# Side chains at the interface of a minibinder and a tRNA methyltransferase

The surface this minibinder covers is made mostly of loops, with a short stretch of strand and part of a helix, and it mixes nonpolar and charged side chains. It belongs to a putative bacterial tRNA (cytidine(34)-2'-O)-methyltransferase.

Target sequence: MIHVVLFQPEIAPNTGNVGRMCALTRSRLHLIHPLGFVINDRNLRRAGMDYWRALDVHEHRDWASFRASAVAPRRLWLFTTKSTRCFWDARFEDGDGLVFGNEGSGAPEWLHAEIGDEQRVTIPHANPELRSLNLSTAAGIATYEALRQVGLPTQSRAES

Starting binder, 87 residues: MTAEEALDRLFDIMQEALEKNGAYKDENGEKRTDFPEYEPEMKELFEKLKEYYDEGDPEAYKAIEYVLLYIGPLSPELREFLERLLQ

Predicted structure:
């Protein structure tokens, strides 16, 4: 199982797309507050996110509460454009957490420092003149590479 | 007004404040937003949640947890106000 960790996400559709991917891959989603939007029944219905109630999702008041949580991963990888280490060179393990900064300001400097150089990685860009990938695109690419290494949960063809 | 309706109104206020006033980082790098035009209404809603909390309403307990989760990180002043009410 891979954990996906969104640090203070600001754009509801991006988080929704990540949530859908997590539901399909049986990954655990962590949302670190403050969020830039509200997750409640009214907003979920307006956004067409009825799958959200079945999602393995956990909301955390702050980073410290996340790290102390029994449901949090122990190993963390920070996906950041401030690293020169390509994420293809990372060796992911079952139970690892993939951390993504928010759309406006990415991850703060203290979070970069806490994760450490060896577990800060980047998704390489062929064109250095463009902005980084959209949050949900980056999370999708990163999660599927991690799952390629650790194994996608296979559904048996057993009767339901 | 129920505890759930009070929470829904507080969520609407939070969304409105973020869009109108934006977010900023404080001296510790923590994300904040300002609620100045909303504070009288928010404090009134907190008082209503406190009233239901004192009556043992389980929806008030849930609403307060959500306020501390969503609004508390954005405003330590409002968080402290609510926490003081509950003591």
């Amino acid at each position: 199982m891979i954990h996906v960790v969104l640090f203070q996400p600001e754009i509801a559709p991006n988080t929704g797309n990540v949530g859908r991917m997590c539901a399909l891959t049986r990954s655990r989603l962590h949302l670190i507050h403050p969020l830039g939007f509200v997750i409640n029944d009214r907003n979920l219905r307006r956004a067409g996110m009825d799958y959200w109630r079945a999602l393995d999702v956990h909301e955390h008041r702050d980073w410290a509460s996340f790290r102390a949580s029994a449901v949090a991963p122990r190993r963390l990888w920070l996906f950041t454009t401030k690293s020169t280490r390509c994420f293809w060179d990372a060796r992911f393990e079952d139970g690892d957490g993939l951390v993504f900064g928010n759309e406006g300001s990415g991850a703060p400097e203290w979070l970069h420092a806490e994760i450490g150089d060896e577990q800060r990685v980047t998704i390489p860009h062929a064109n250095p003149e463009l902005r980084s990938l959209n949050l949900s695109t980056a999370a999708g690419i990163a999660t599927y590479e991690a799952l390629r290494q650790v194994g996608l949960p296979t559904q048996s063809r057993a009767e339901s | 007004m129920t505890a759930e309706e009070a929470l829904d109104r507080l969520f609407d206020i939070m969304q409105e404040a973020l869009e109108k006033n934006g977010a900023y980082k404080d001296e510790n790098g923590e994300k904040r937003t300002d609620f100045p035009e909303y504070e009288p209404e928010m404090k009134e809603l907190f008082e209503k949640l406190k009233e239901y909390y004192d009556e043992g309403d389980p929806e008030a307990y849930k609403a307060i947890e959500y306020v501390l989760l969503y609004i508390g990180p954005l405003s330590p002043e409002l968080r402290e106000f609510l926490e003081r009410l509950l003591q």

Every complex described here is a computed model, so each binding outcome is a prediction rather than a measurement. Each step is compared with the reference, the best design up to that point, which is initially the starting binder.

## Step 1: L68E

Q: What happens when L68E puts a negative charge on the binder's third helix?

A: The substitution is predicted to be neutral and is not kept. Leu68 only grazes the target's Arg61, and glutamate finds no lasting partner. A nearby opposite charge does not guarantee a salt bridge.

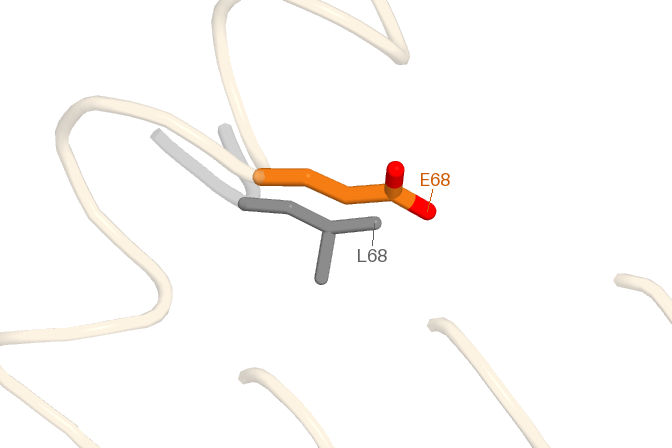
L68E is shown with the old side chain in gray and the new in orange; target residues, blue in these close-ups, are too distant to appear here. In every panel, a dashed line is a polar contact in that particular model; a bond that most other predictions lack is treated as absent in the text.

## Step 2: D12W

Q: How does D12W, a large aromatic ring in place of a small acid on the first helix, fare?

A: The variant is expected to be a weaker binder, so Asp12 stays. The aspartate forms a salt bridge with the target's Arg42, which tryptophan cannot do. That loss is a likely cause, though the new side chain cannot be reliably placed.

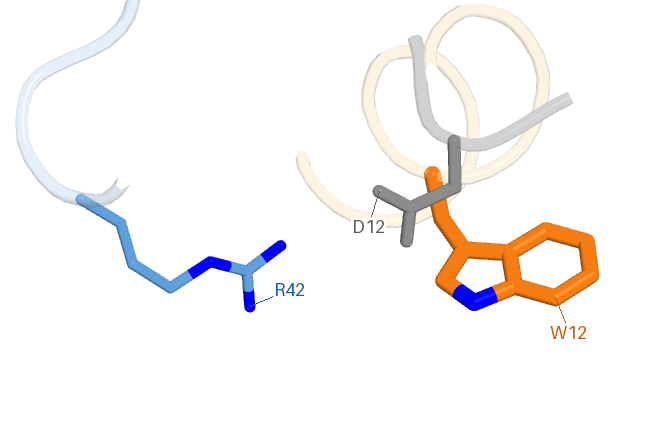
D12W is shown beside the target's Arg42.

## Step 3: Q15W/R79Q

Q: What follows from Q15W/R79Q, on the first and fourth helices?

A: The pair is predicted to be highly damaging and is dropped. Gln15 rests against the target's Val38 and hydrogen-bonds to its backbone, while Arg79 has no stable contact. This points to the bulky tryptophan as the problem, but the variant's pose is uncertain and neither substitution is tested alone.

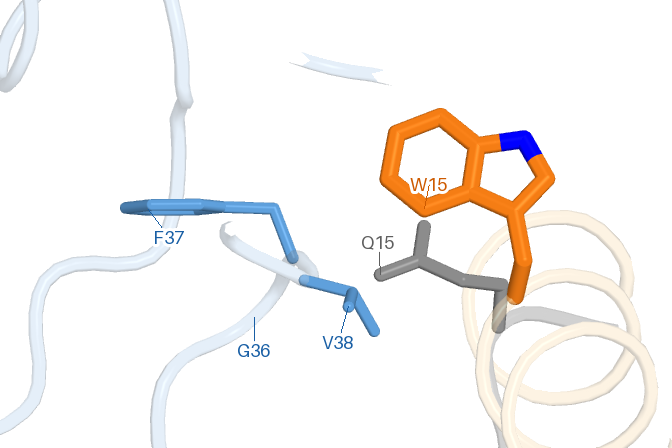
Q15W is overlaid on the reference pose, with the target's Gly36, Phe37 and Val38.

## Step 4: L69N

Q: L69N gives the third helix a polar side chain of similar size. What is the result?

A: The variant underperforms in silico and is set aside. Leu69 lies against the target's His33, Glu59 and Arg61, and its backbone hydrogen-bonds to His33. Asparagine has no dependable modelled position, but its amide probably replaces that nonpolar packing poorly.

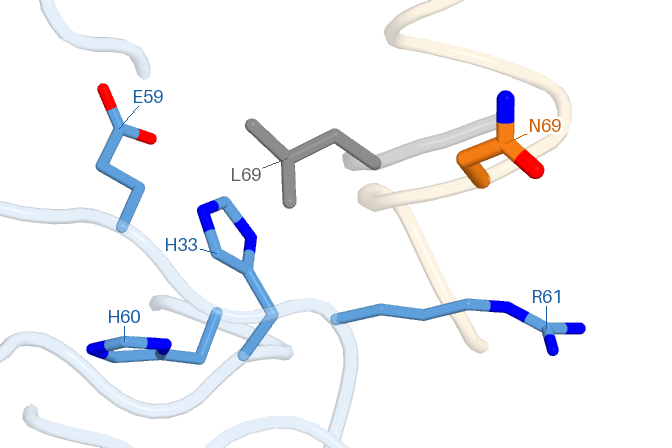
L69N appears with the target's His33, Glu59, His60 and Arg61.

## Step 5: Y70N

Q: What does Y70N, one position along, do?

A: It is predicted to be strongly deleterious, and Tyr70 remains. The tyrosine nestles against the target's His33, Leu35 and Val38, and hydrogen-bonds to Glu59 and the backbone of Ile39. Asparagine is presumably too short to span these partners, although its placement is unresolved.

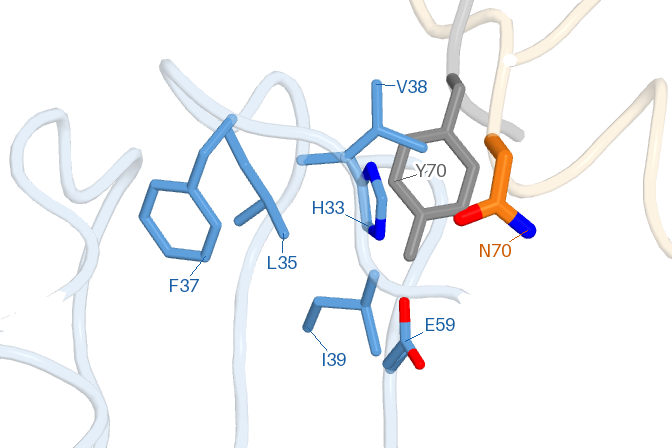
Y70N is drawn among the target's His33, Leu35, Val38, Ile39 and Glu59.

## Step 6: A23M

Q: How does the design respond when A23M lengthens a side chain in a binder loop?

A: The modelled interface improves, and this variant becomes the reference. Ala23 makes no consistent contact, whereas the flexible, nonpolar methionine reaches the target's Pro34. The added packing appears to outweigh a lost contact between binder Tyr70 and target Leu35.

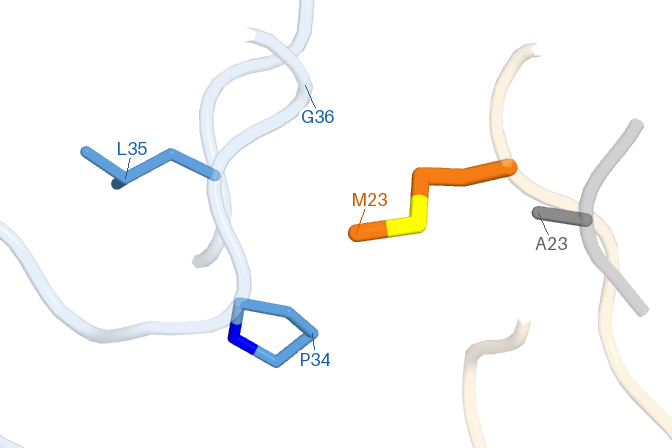
A23M is shown near the target's Pro34, Leu35 and Gly36.

## Step 7: L69S

Q: What comes of L69S, a small polar residue on the third helix?

A: The variant is expected to be a much weaker binder and is discarded. In the current reference, Leu69 touches the target's His33, Glu59, His60 and Arg61. No trustworthy pose emerges for serine, but it would likely leave much of that surface uncovered.

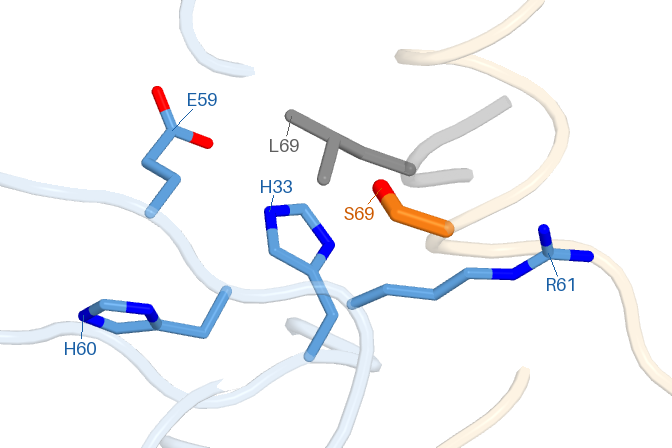
L69S is superimposed on the reference pose, with the target's His33, Glu59, His60 and Arg61.

## Step 8: Y66R

Q: Y66R exchanges a ring on the third helix for a long, positive side chain. How does it compare?

A: It outperforms the reference in silico by a wide margin and replaces it. Tyr66 hydrogen-bonds to the target's Glu59 and Ile39 backbone, and arginine retains only the backbone bond. Elsewhere, binder Met14 gains contact with target Val38, and binder Tyr70 with Leu35 and Glu59. Binder Leu18 and Met23 lose touch with target Phe37 and Pro34, respectively. The benefit may come from this repacking and from positive charge near Glu59.

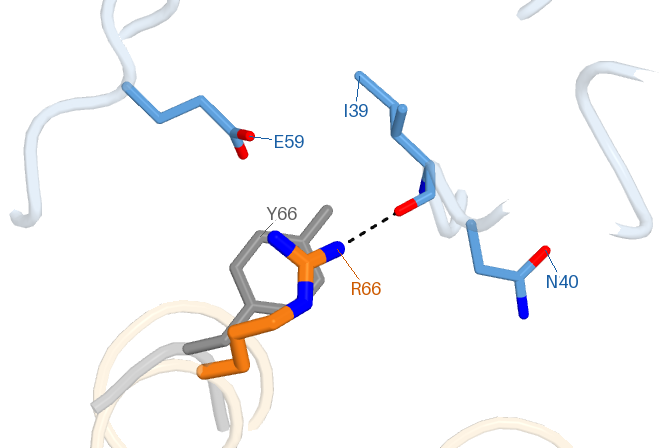
Y66R appears beside the target's Ile39, Asn40 and Glu59.

## Step 9: P36S/R79E

Q: What is the effect of P36S/R79E, which removes a proline from the second helix and reverses a charge on the fourth?

A: The pair is predicted to be advantageous, and both enter the reference. Arg79 sits near the target's like-charged Arg61, whereas Glu79 forms a salt bridge with it. Binder Pro73 also gains contact with Arg61, while binder Tyr70 loses its bond to the target's Ile39 backbone. Neither proline nor serine at binder position 36 engages the target, so charge reversal is the likelier explanation, though it is not isolated.

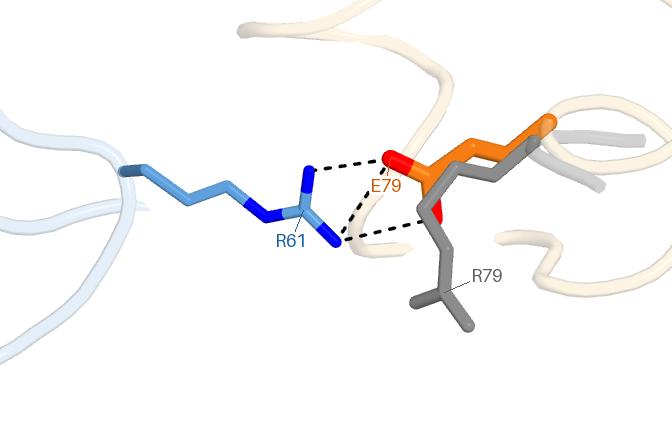
R79E is drawn with the target's Arg61.

## Step 10: L18F/R66H

Q: How does L18F/R66H, which adds rings to the first and third helices, turn out?

A: The modelled interface deteriorates, so neither is kept. Phe18 preserves leucine's contact with the target's Gly36 and adds Phe37. His66, however, loses both the bond to the target's Ile39 backbone and the salt bridge that Arg66 now makes with Glu59. Those losses plausibly dominate, but the two effects cannot be separated.

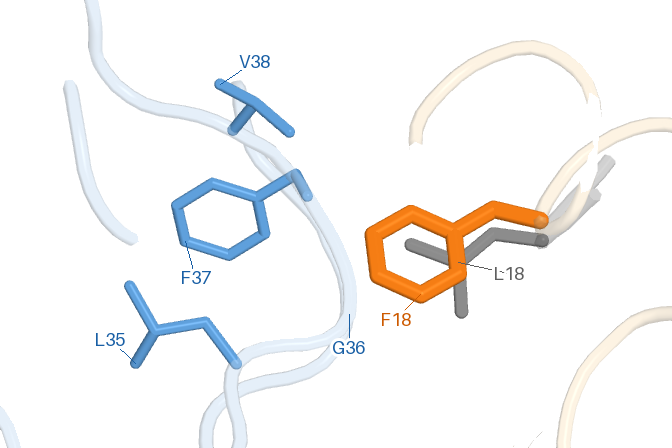
L18F is shown along the target's Leu35, Gly36, Phe37 and Val38.

## Step 11: L69E

Q: What happens when L69E places an acid on the third helix?

A: It is predicted to be severely damaging, and Leu69 stays. Leucine's packing and backbone hydrogen bond disappear, and the new carboxylate sits near the target's Glu59, probably repelling it. Added contacts from binder Gln15, Leu18 and Met23 do not compensate.

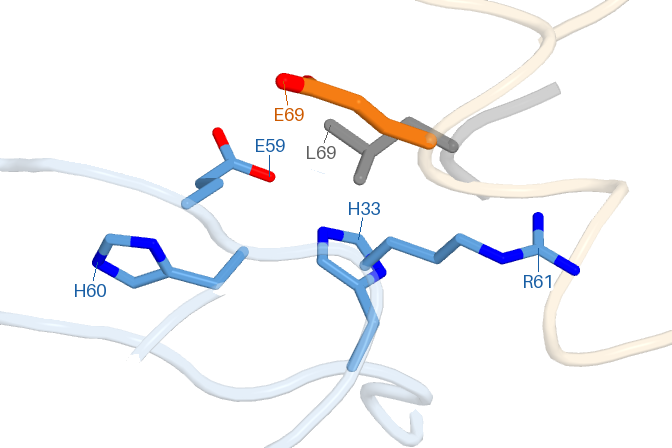
L69E is pictured with the target's His33, Glu59, His60 and Arg61.

## Step 12: M14F

Q: How does M14F, one nonpolar residue for another on the first helix, fare?

A: It is predicted to be tolerated, with no clear gain, so the reference stands. Both side chains lean on the target's Val38, suggesting that either shape serves. Binder Tyr70 regains its bond to the target's Ile39 backbone without evident benefit.

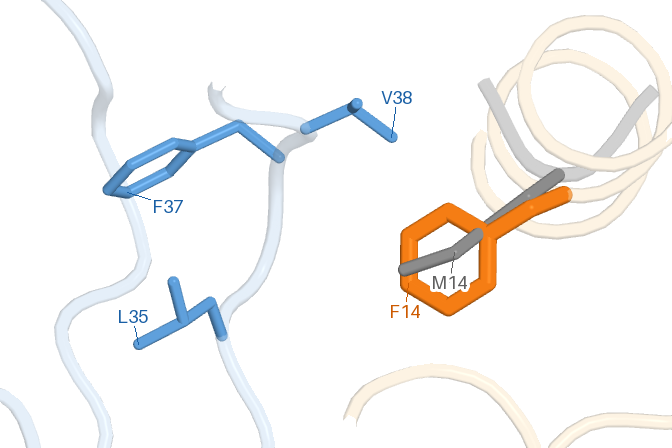
M14F appears near the target's Leu35, Phe37 and Val38.

## Step 13: K25G

Q: K25G removes a side chain from the binder's first strand. What follows?

A: The variant underperforms badly in silico and is dropped. Lys25 merely brushes the target's Ser105, and glycine has no persistent contact, which hardly explains so large an effect. Glycine may loosen the strand and shift the binder; elsewhere, binder Tyr70 stops packing against target Glu59 while other contacts form.

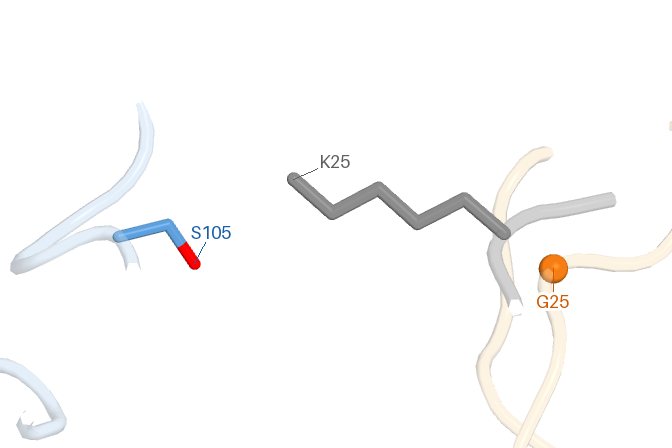
K25G is shown next to the target's Ser105.

## Step 14: R84K

Q: What does R84K, an exchange of positive residues on the fourth helix, do?

A: It is predicted to be neutral and is not carried forward. Neither residue holds a contact with the target. The bond from binder Tyr70 to the target's Ile39 backbone returns, again making little apparent difference.

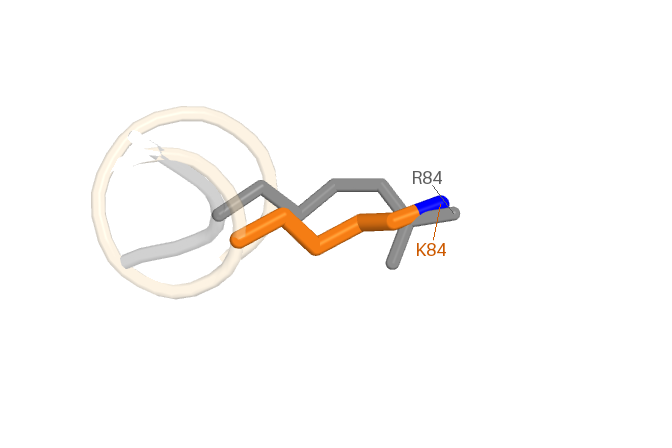
R84K is shown with no target residue near enough to draw.

## Step 15: Y70Q

Q: How does Y70Q, a longer amide than the asparagine tried at this third-helix position, compare with the reference?

A: The variant is expected to be a far weaker binder, so tyrosine is retained. Glutamine touches the target's His33 and bonds to the Ile39 backbone, but gives up Leu35, Val38 and Glu59. Binder Arg66 also loses its hydrogen bond and salt bridge, suggesting that the ring supports neighbouring interactions as well.

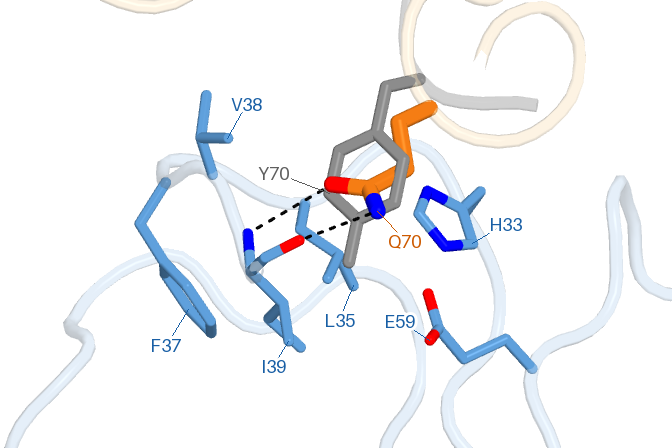
Y70Q is drawn among the target's His33, Leu35, Val38, Ile39 and Glu59.

## What this target wants from a binder

The best design comes from step 9 and carries A23M/P36S/Y66R/R79E. It is expected to be a much stronger binder than the start, and its interface is modelled with confidence.

Final sequence: MTAEEALDRLFDIMQEALEKNGMYKDENGEKRTDFSEYEPEMKELFEKLKEYYDEGDPEAYKAIERVLLYIGPLSPELEEFLERLLQ

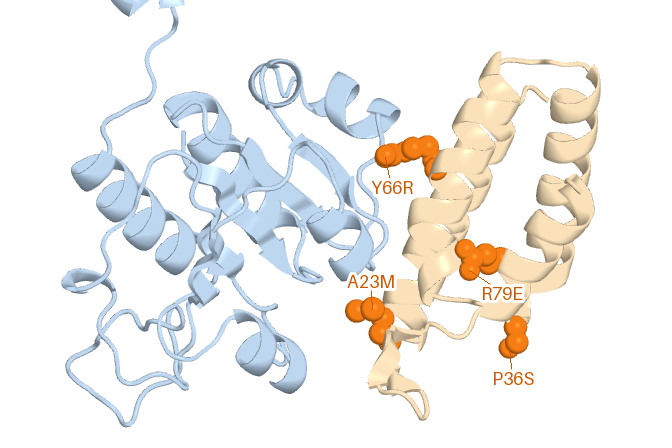
The final complex shows the target in pale blue and the binder in pale orange, with side chains that differ from the start as orange spheres.

The predictions favor an interface built around the binder's third helix. Nonpolar Leu69 covers the target's His33 and Glu59 through Arg61, while aromatic Tyr70 spans His33, Leu35, Val38 and Glu59. At binder position 66 they favor arginine, which reaches both Glu59 and the Ile39 backbone.

Around this core, the models favor complementary charges: binder Asp12 with target Arg42, and probably binder Glu79 with target Arg61. Binder Lys31 pairs with target Glu10, though it is never varied. Methionine or phenylalanine suits binder position 14 beside the target's Val38, whose backbone bonds to binder Gln15. Methionine at binder position 23 is predicted to help when introduced, although its contact is absent from the final model.

The predictions argue against the polar or acidic replacements tried at binder positions 69 and 70, tryptophan at 12 and glycine at 25. Tryptophan at 15 and histidine at 66 also look unfavorable, with less certainty because each is tested only as part of a pair.